Substitutions in a minibinder against a Paenibacillus DUF3024 protein

The target was a DUF3024 domain-containing protein from an unclassified Paenibacillus.

Target sequence: MAAIERDEFSRYRIGRLLDGYIQLKVPGSMRRDIRLAYCWEENGLTLSELRPALPESGWHSKDIVHFRLNNGKWAVCMKRKGAWSEVPMIPLHGDFEHQLEQVELDRHGLFWGE

Starting binder: MSEREKAEERLRRAEAKVPEYNNPNFRILSSSARVEGGKYVFSAEVRKKKKDGSVRVYRDSGEIDVEDTQDDNLRIFLLAFFRNIGFIRALF

The predicted pose of the binder on its target:
Amino acid sequence: MAAIERDEFSRYRIGRLLDGYIQLKVPGSMRRDIRLAYCWEENGLTLSELRPALPESGWHSKDIVHFRLNNGKWAVCMKRKGAWSEVPMIPLHGDFEHQLEQVELDRHGLFWGE
Amino acid sequence: MSEREKAEERLRRAEAKVPEYNNPNFRILSSSARVEGGKYVFSAEVRKKKKDGSVRVYRDSGEIDVEDTQDDNLRIFLLAFFRNIGFIRALF
Repeated sequence: MAAIERDEFSRYRIGRLLDGYIQLKVPGSMRRDIRLAYCWEENGLTLSELRPALPESGWHSKDIVHFRLNNGKWAVCMKRKGAWSEVPMIPLHGDFEHQLEQVELDRHGLFWGE
Repeated sequence: MSEREKAEERLRRAEAKVPEYNNPNFRILSSSARVEGGKYVFSAEVRKKKKDGSVRVYRDSGEIDVEDTQDDNLRIFLLAFFRNIGFIRALF
């Protein structure tokens, strides 16, 4: 089995997880006020928050978190002064699902503004 | 056990593992997580207290197909729904 096929399956599985997460995190009543989106990048993926750009049309985007994959482990990164840096309080982990949960729990108030 | 009953058991197990969400300005007044028509269905009524002391009550619901949900993901979905329905953006 080629490594590319395993990588594509993992990306599909993570995409399905993120779709469900986003669907439940942003209830229908809030979708005019806030949305979440993710984008695959060269070294991982970025989850972003979108808010209306009133009075203009469109949406302003704010990057929330970047998940960096290196050597089979996921790092959780936050943006500081335009650059992604690893969050030291969140150890590396092989499971993406584990890291998404750490971001959702947000014990240190880094991602969701609490 | 039927497929519905299996899904209900998975949901009960996942609910038991969800850590308590505490927020001094947010209180769940009622909540429901159940299996209906091949879907996990979530609903809640939440009381939120604003900085000026006023109180708002929010109601919302969400659903996701059982077939699209691995057991390991159910905990994250519960967390995502119940923590987010209270929306603590700048209410304080």

All structures and binding effects described here were computational predictions, not measurements.

D68N+F77I+R83A, against the starting binder as reference: probable large impairment. No reliable pose emerged. Binder D68 had formed a salt bridge with target R16, F77 had covered target L17, G20, Y21 and L24, and R83 had paired with target E104. Removing those charges and the aromatic ring together may have left too little to anchor the binder.

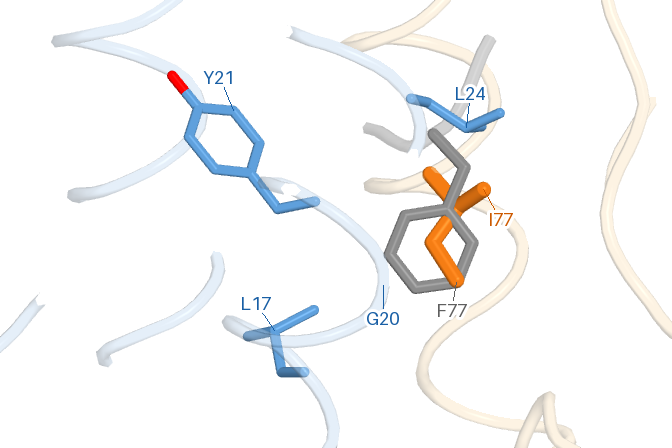
Binder F77I beside target L17, G20, Y21 and L24, with the old side chain gray, the new one orange and target residues blue. Dashes in these pictures mark polar contacts in a single prediction; some don't hold up in repeat predictions, and the text doesn't count them.

Q70E+I88N appeared to improve predicted binding and became the reference. Binder Q70 had only grazed target R13, whereas E70 formed a salt bridge with it, despite lying near the like charge of target E97. Neither residue at binder position 88 made steady contact. The new charge pair was the likelier cause, although it was not tested alone.

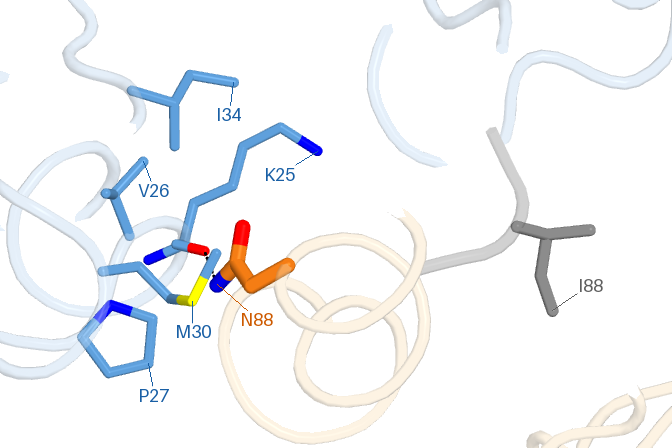
Binder I88N near target K25, V26, P27, M30 and I34, with the old binder laid onto the new pose.

With F42L+L79E+R83Q in place, the binder was predicted to bind much worse, and its placement was uncertain. Binder F42 had rested on target L24, L79 on target E101, and R83 had bridged to target E104. Adding a carboxylate while removing a positive charge plausibly suited this acidic patch poorly.

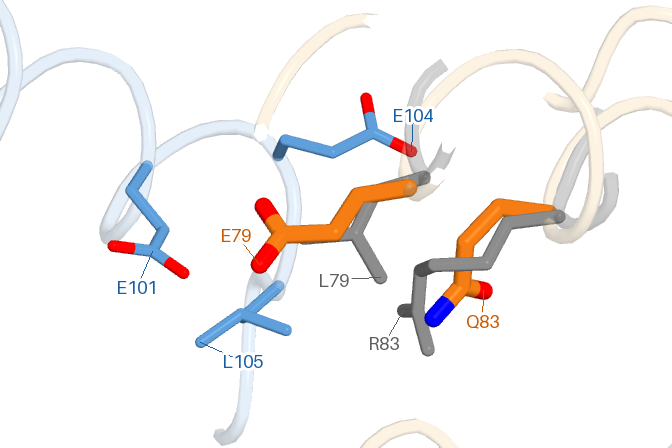
Binder R83Q and L79E with target E101, E104 and L105.

When the binder carried N25D+A80V+N84Y, its computed affinity fell sharply. Binder position 25 stayed clear of the target. V80 kept the alanine's contacts with target Y21, L24 and K25 and also reached target E104. Y84 lay against target K25 and P27 but lost the asparagine's hydrogen bonds to target K25 and E104, for which the extra packing apparently did not compensate.

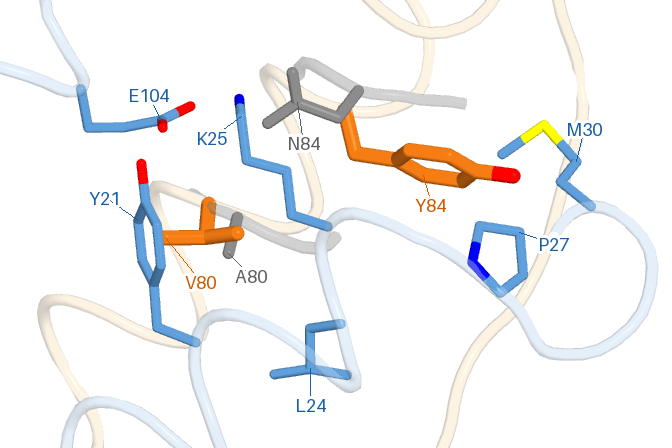
Binder A80V and N84Y among target Y21, L24, K25, P27, M30 and E104.

E63D+N84V: a large predicted impairment. Binder E63 had made a backbone hydrogen bond to target Q23, while D63 only brushed target L24. V84 still touched target K25, but its nonpolar side chain could not hydrogen-bond. The pose shifted, and binder R83 lost its salt bridge to target E104.

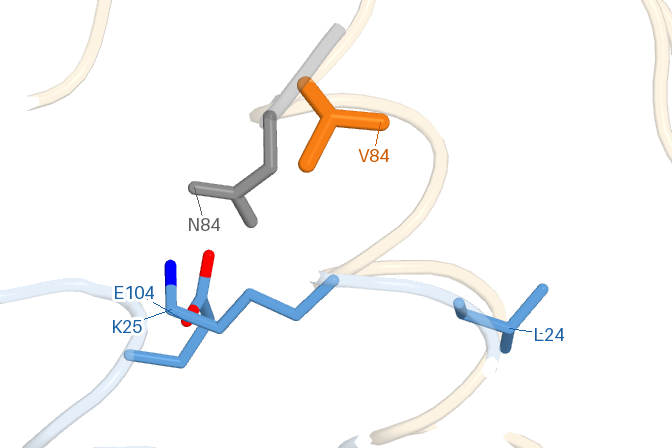
Binder N84V beside target L24, K25 and E104.

D68E+L91A appeared to weaken modelled binding severely. Binder D68 had held target R16 through a salt bridge and a backbone hydrogen bond, whereas E68 hardly reached it in this mutant. A91 gave up the leucine's faint contact with target R51. Losing the charge pair may have mattered, but the substitutions' effects could not be separated.

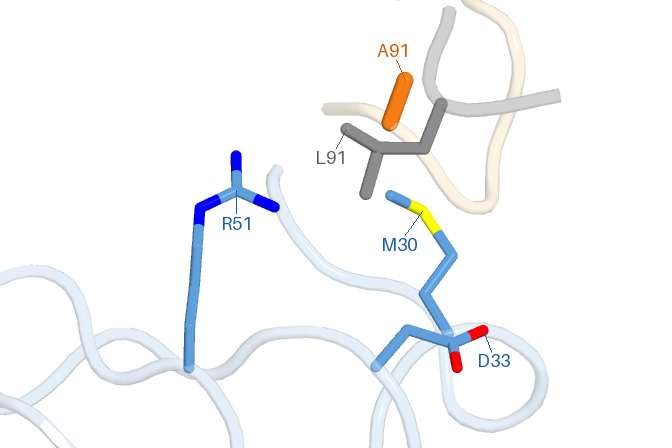
Binder L91A near target M30, D33 and R51.

With E63Q+F77N+F92L, the binder was expected to bind far less well. Binder Q63 lost the backbone bond to target Q23, and L92, at a previously idle position, merely skimmed target D33. Small, polar N77 retained only target L24 from the surface the phenylalanine had covered. The shifted pose gained salt bridges to target R13 and E97, which apparently could not replace that packing.

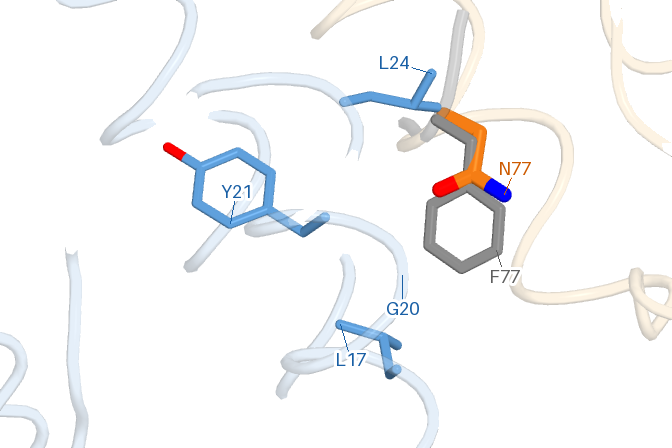
Binder F77N facing target L17, G20, Y21 and L24.

Once the binder carried N84I+N88K, its predicted affinity dropped steeply. Binder I84 made no steady contact where asparagine had hydrogen-bonded to target K25 and E104. K88, replacing a residue without lasting contacts, only grazed target G113 and E114. This again suggested that the charged pair on the target needed a polar partner.

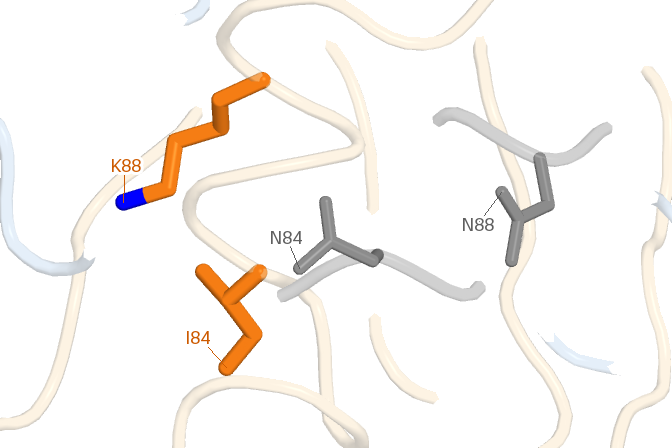
Binder N84I and N88K, with the old binder laid onto the new pose and no target residue close enough to draw.

A80V+R83K+N88I: probable impairment. Binder V80 again added contact with target E104, and I88 newly packed against target P27 and M30. K83 kept the arginine's hydrogen bond to the backbone of target L105 but not its salt bridge to target E104. The binder shifted, losing contacts with target G20, Q23 and L24, so the local gains may have come at the expense of the overall fit.

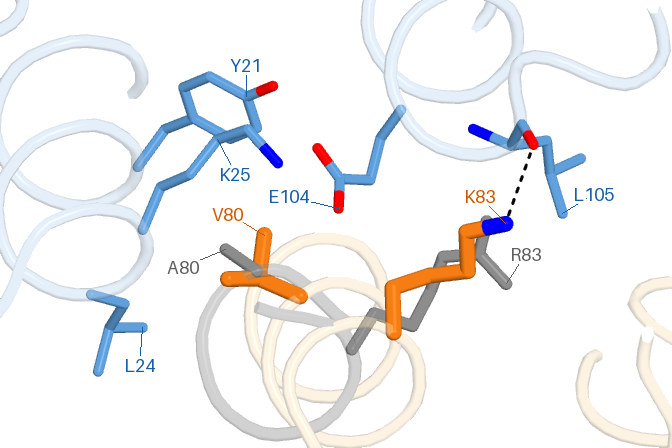
Binder A80V and R83K with target Y21, L24, K25, E104 and L105.

A80V+N84W appeared to impair computed binding greatly. Binder V80 extended to target E104 as before. W84 spread over target K25, P27 and M30 but lacked the asparagine's hydrogen bonds. As with tyrosine, a large ring seemed a poor exchange for a well-placed amide, although both rings had been accompanied by A80V.

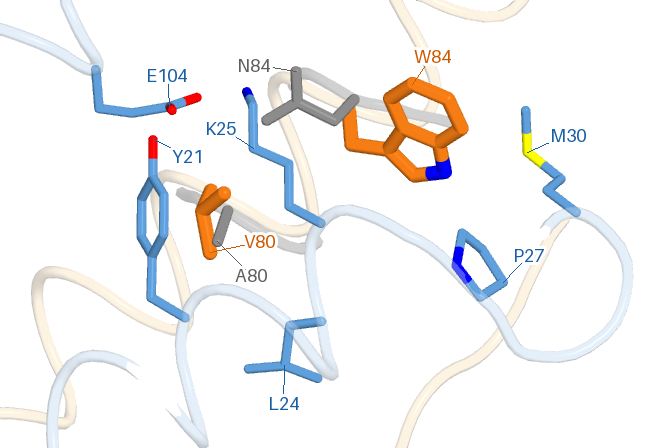
Binder A80V and N84W among target Y21, L24, K25, P27, M30 and E104.

With F77M+L91Y in place, the binder was predicted to bind worse. Binder M77 kept target G20 and L24 but no longer touched target L17 or Y21. Position 91 traded a faint contact with target R51 for one with target G113. The pose moved, and binder E70 replaced D68 as the partner of target R16. Methionine, though hydrophobic, may have lacked the breadth to cover the surface around the glycine.

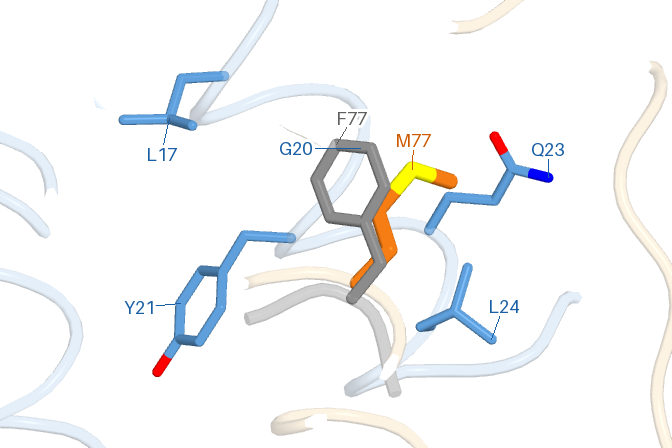
Binder F77M against target L17, G20, Y21, Q23 and L24.

When the binder carried E67F+F77K, its expected affinity fell. Binder F67 lost the glutamate's marginal contact with target R16. K77, like methionine, reached only target G20 and L24, and in the shifted pose binder F42, E63 and I64 lost their contacts. A flexible, charged chain was probably a poor stand-in for a flat ring.

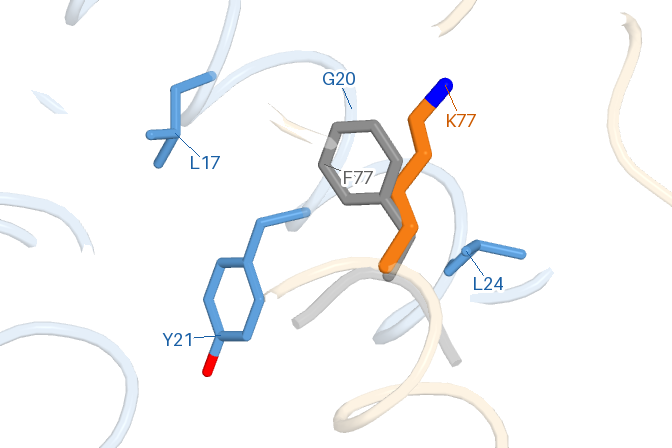
Binder F77K against target L17, G20, Y21 and L24.

N23R+S54T+D68E: probable improvement, and this mutant became the reference. Binder N23 had made no steady contact, but the longer, positive R23 formed a salt bridge with target E114. Position 54 remained off the interface. E68 lost the aspartate's backbone bond but packed on target R16 and kept the salt bridge, which it had not done alongside L91A. Since D68E had now featured in both a loss and a gain, the new arginine seemed the likelier contributor.

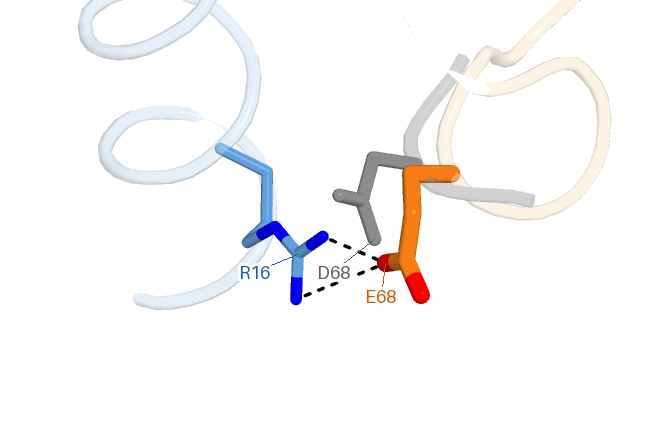
Binder D68E beside target R16.

E15L+N84S+F92Q appeared to reduce predicted binding substantially. Binder position 15 stayed out of contact, and Q92 lost the phenylalanine's light touch on target R51. S84 hydrogen-bonded to the backbone of target L24 in place of the asparagine's bonds to target K25 and E104. Binder E68 also lost its bridge to target R16. Serine was polar but perhaps too short to substitute.

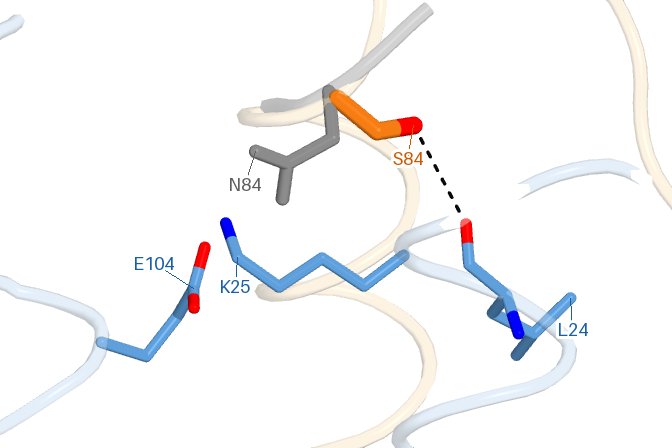
Binder N84S with target L24, K25 and E104.

With R23N+F77V+L79V, the binder was modelled as binding much more weakly. Binder N23 exchanged the salt bridge to target E114 for contacts with target D106 and G109. V77 retained only target L24, and V79 scarcely met target E104 where leucine had packed on target E101 and L105. The pose shifted. Both valines were probably too short, and their branching also suits a helix poorly.

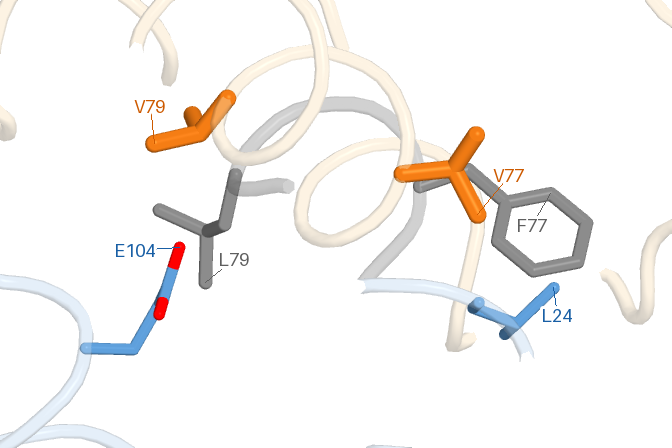
Binder F77V and L79V near target L24 and E104, with the old binder laid onto the new pose.

When the binder carried K17Y+N84S+F92Q, its computed affinity fell a long way. Binder Y17 came only faintly into contact with target E101, and Q92 brushed target M30 instead of R51. The pose moved, and S84 again bonded to the backbone of target L24 rather than to target K25 and E104. The repeated loss pointed to the shared substitutions, with N84S the more plausible cause.

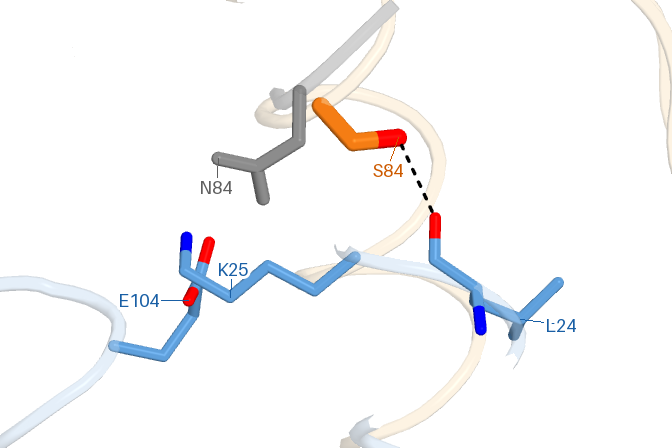
Binder N84S beside target L24, K25 and E104.

F42A+E68K+R75K: a large predicted impairment. Binder K75 preserved the arginine's packing and salt bridge with target E101, but A42 no longer reached target L24. K68 lost contact with target R16, as might be expected of like charges, and binder E70 switched from target R13 to R16. The lost ring and reversed charge were the likelier causes.

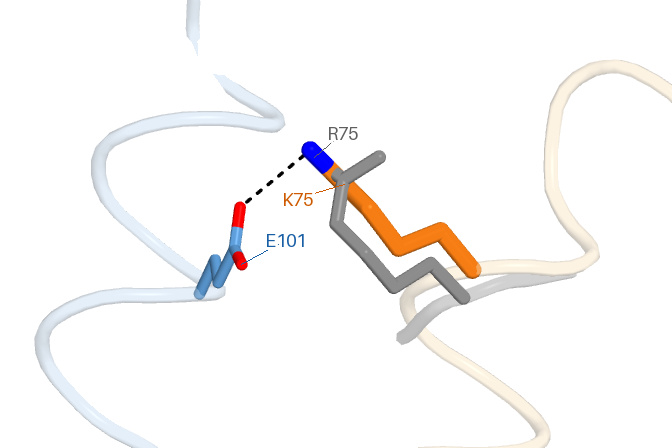
Binder R75K beside target E101.

The best design overall was the reference carrying Q70E+I88N and N23R+S54T+D68E. It was predicted to bind better than the starting binder, with a confidently modelled interface.

Final binder: MSEREKAEERLRRAEAKVPEYNRPNFRILSSSARVEGGKYVFSAEVRKKKKDGTVRVYRDSGEIDVEETEDDNLRIFLLAFFRNIGFNRALF

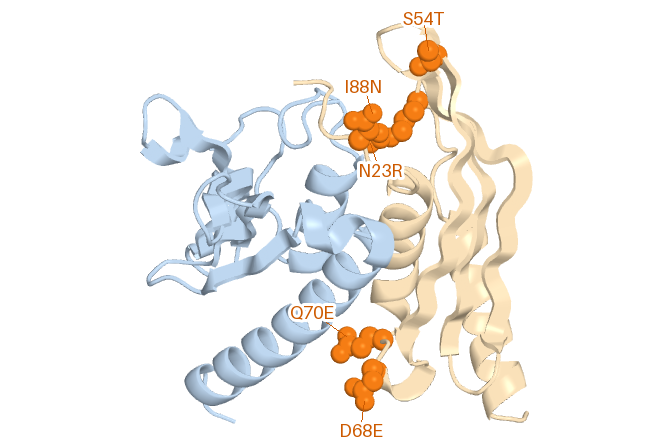
The whole final complex, with the target pale blue, the binder pale orange and side chains that differ from the start as orange spheres.

The predictions favored a hydrophobic center, carried mainly by the binder's second helix. Binder F77 supplied a broad ring over target L17, G20, Y21 and L24, supported by F42, I64, I76, A80 and F81, while L79 lay on target E101 and L105. Binder N84 supplied an amide that hydrogen-bonded to target K25 and E104. Every mutant replacing F77 or N84 fared worse, though each also carried other substitutions.

Around that center, the predictions favored complementary charges: acidic residues at binder 68 and 70 for target R16 and R13, a basic residue at binder 75 for target E101, and arginines at binder 83 and 23 for target E104 and E114. Both gains added a salt bridge from a binder loop and left the central residues unchanged. The predictions disfavored mutants that shrank the central hydrophobic side chains, enlarged A80, traded the amide at position 84 for bulk or a shorter group, or placed like charges face to face.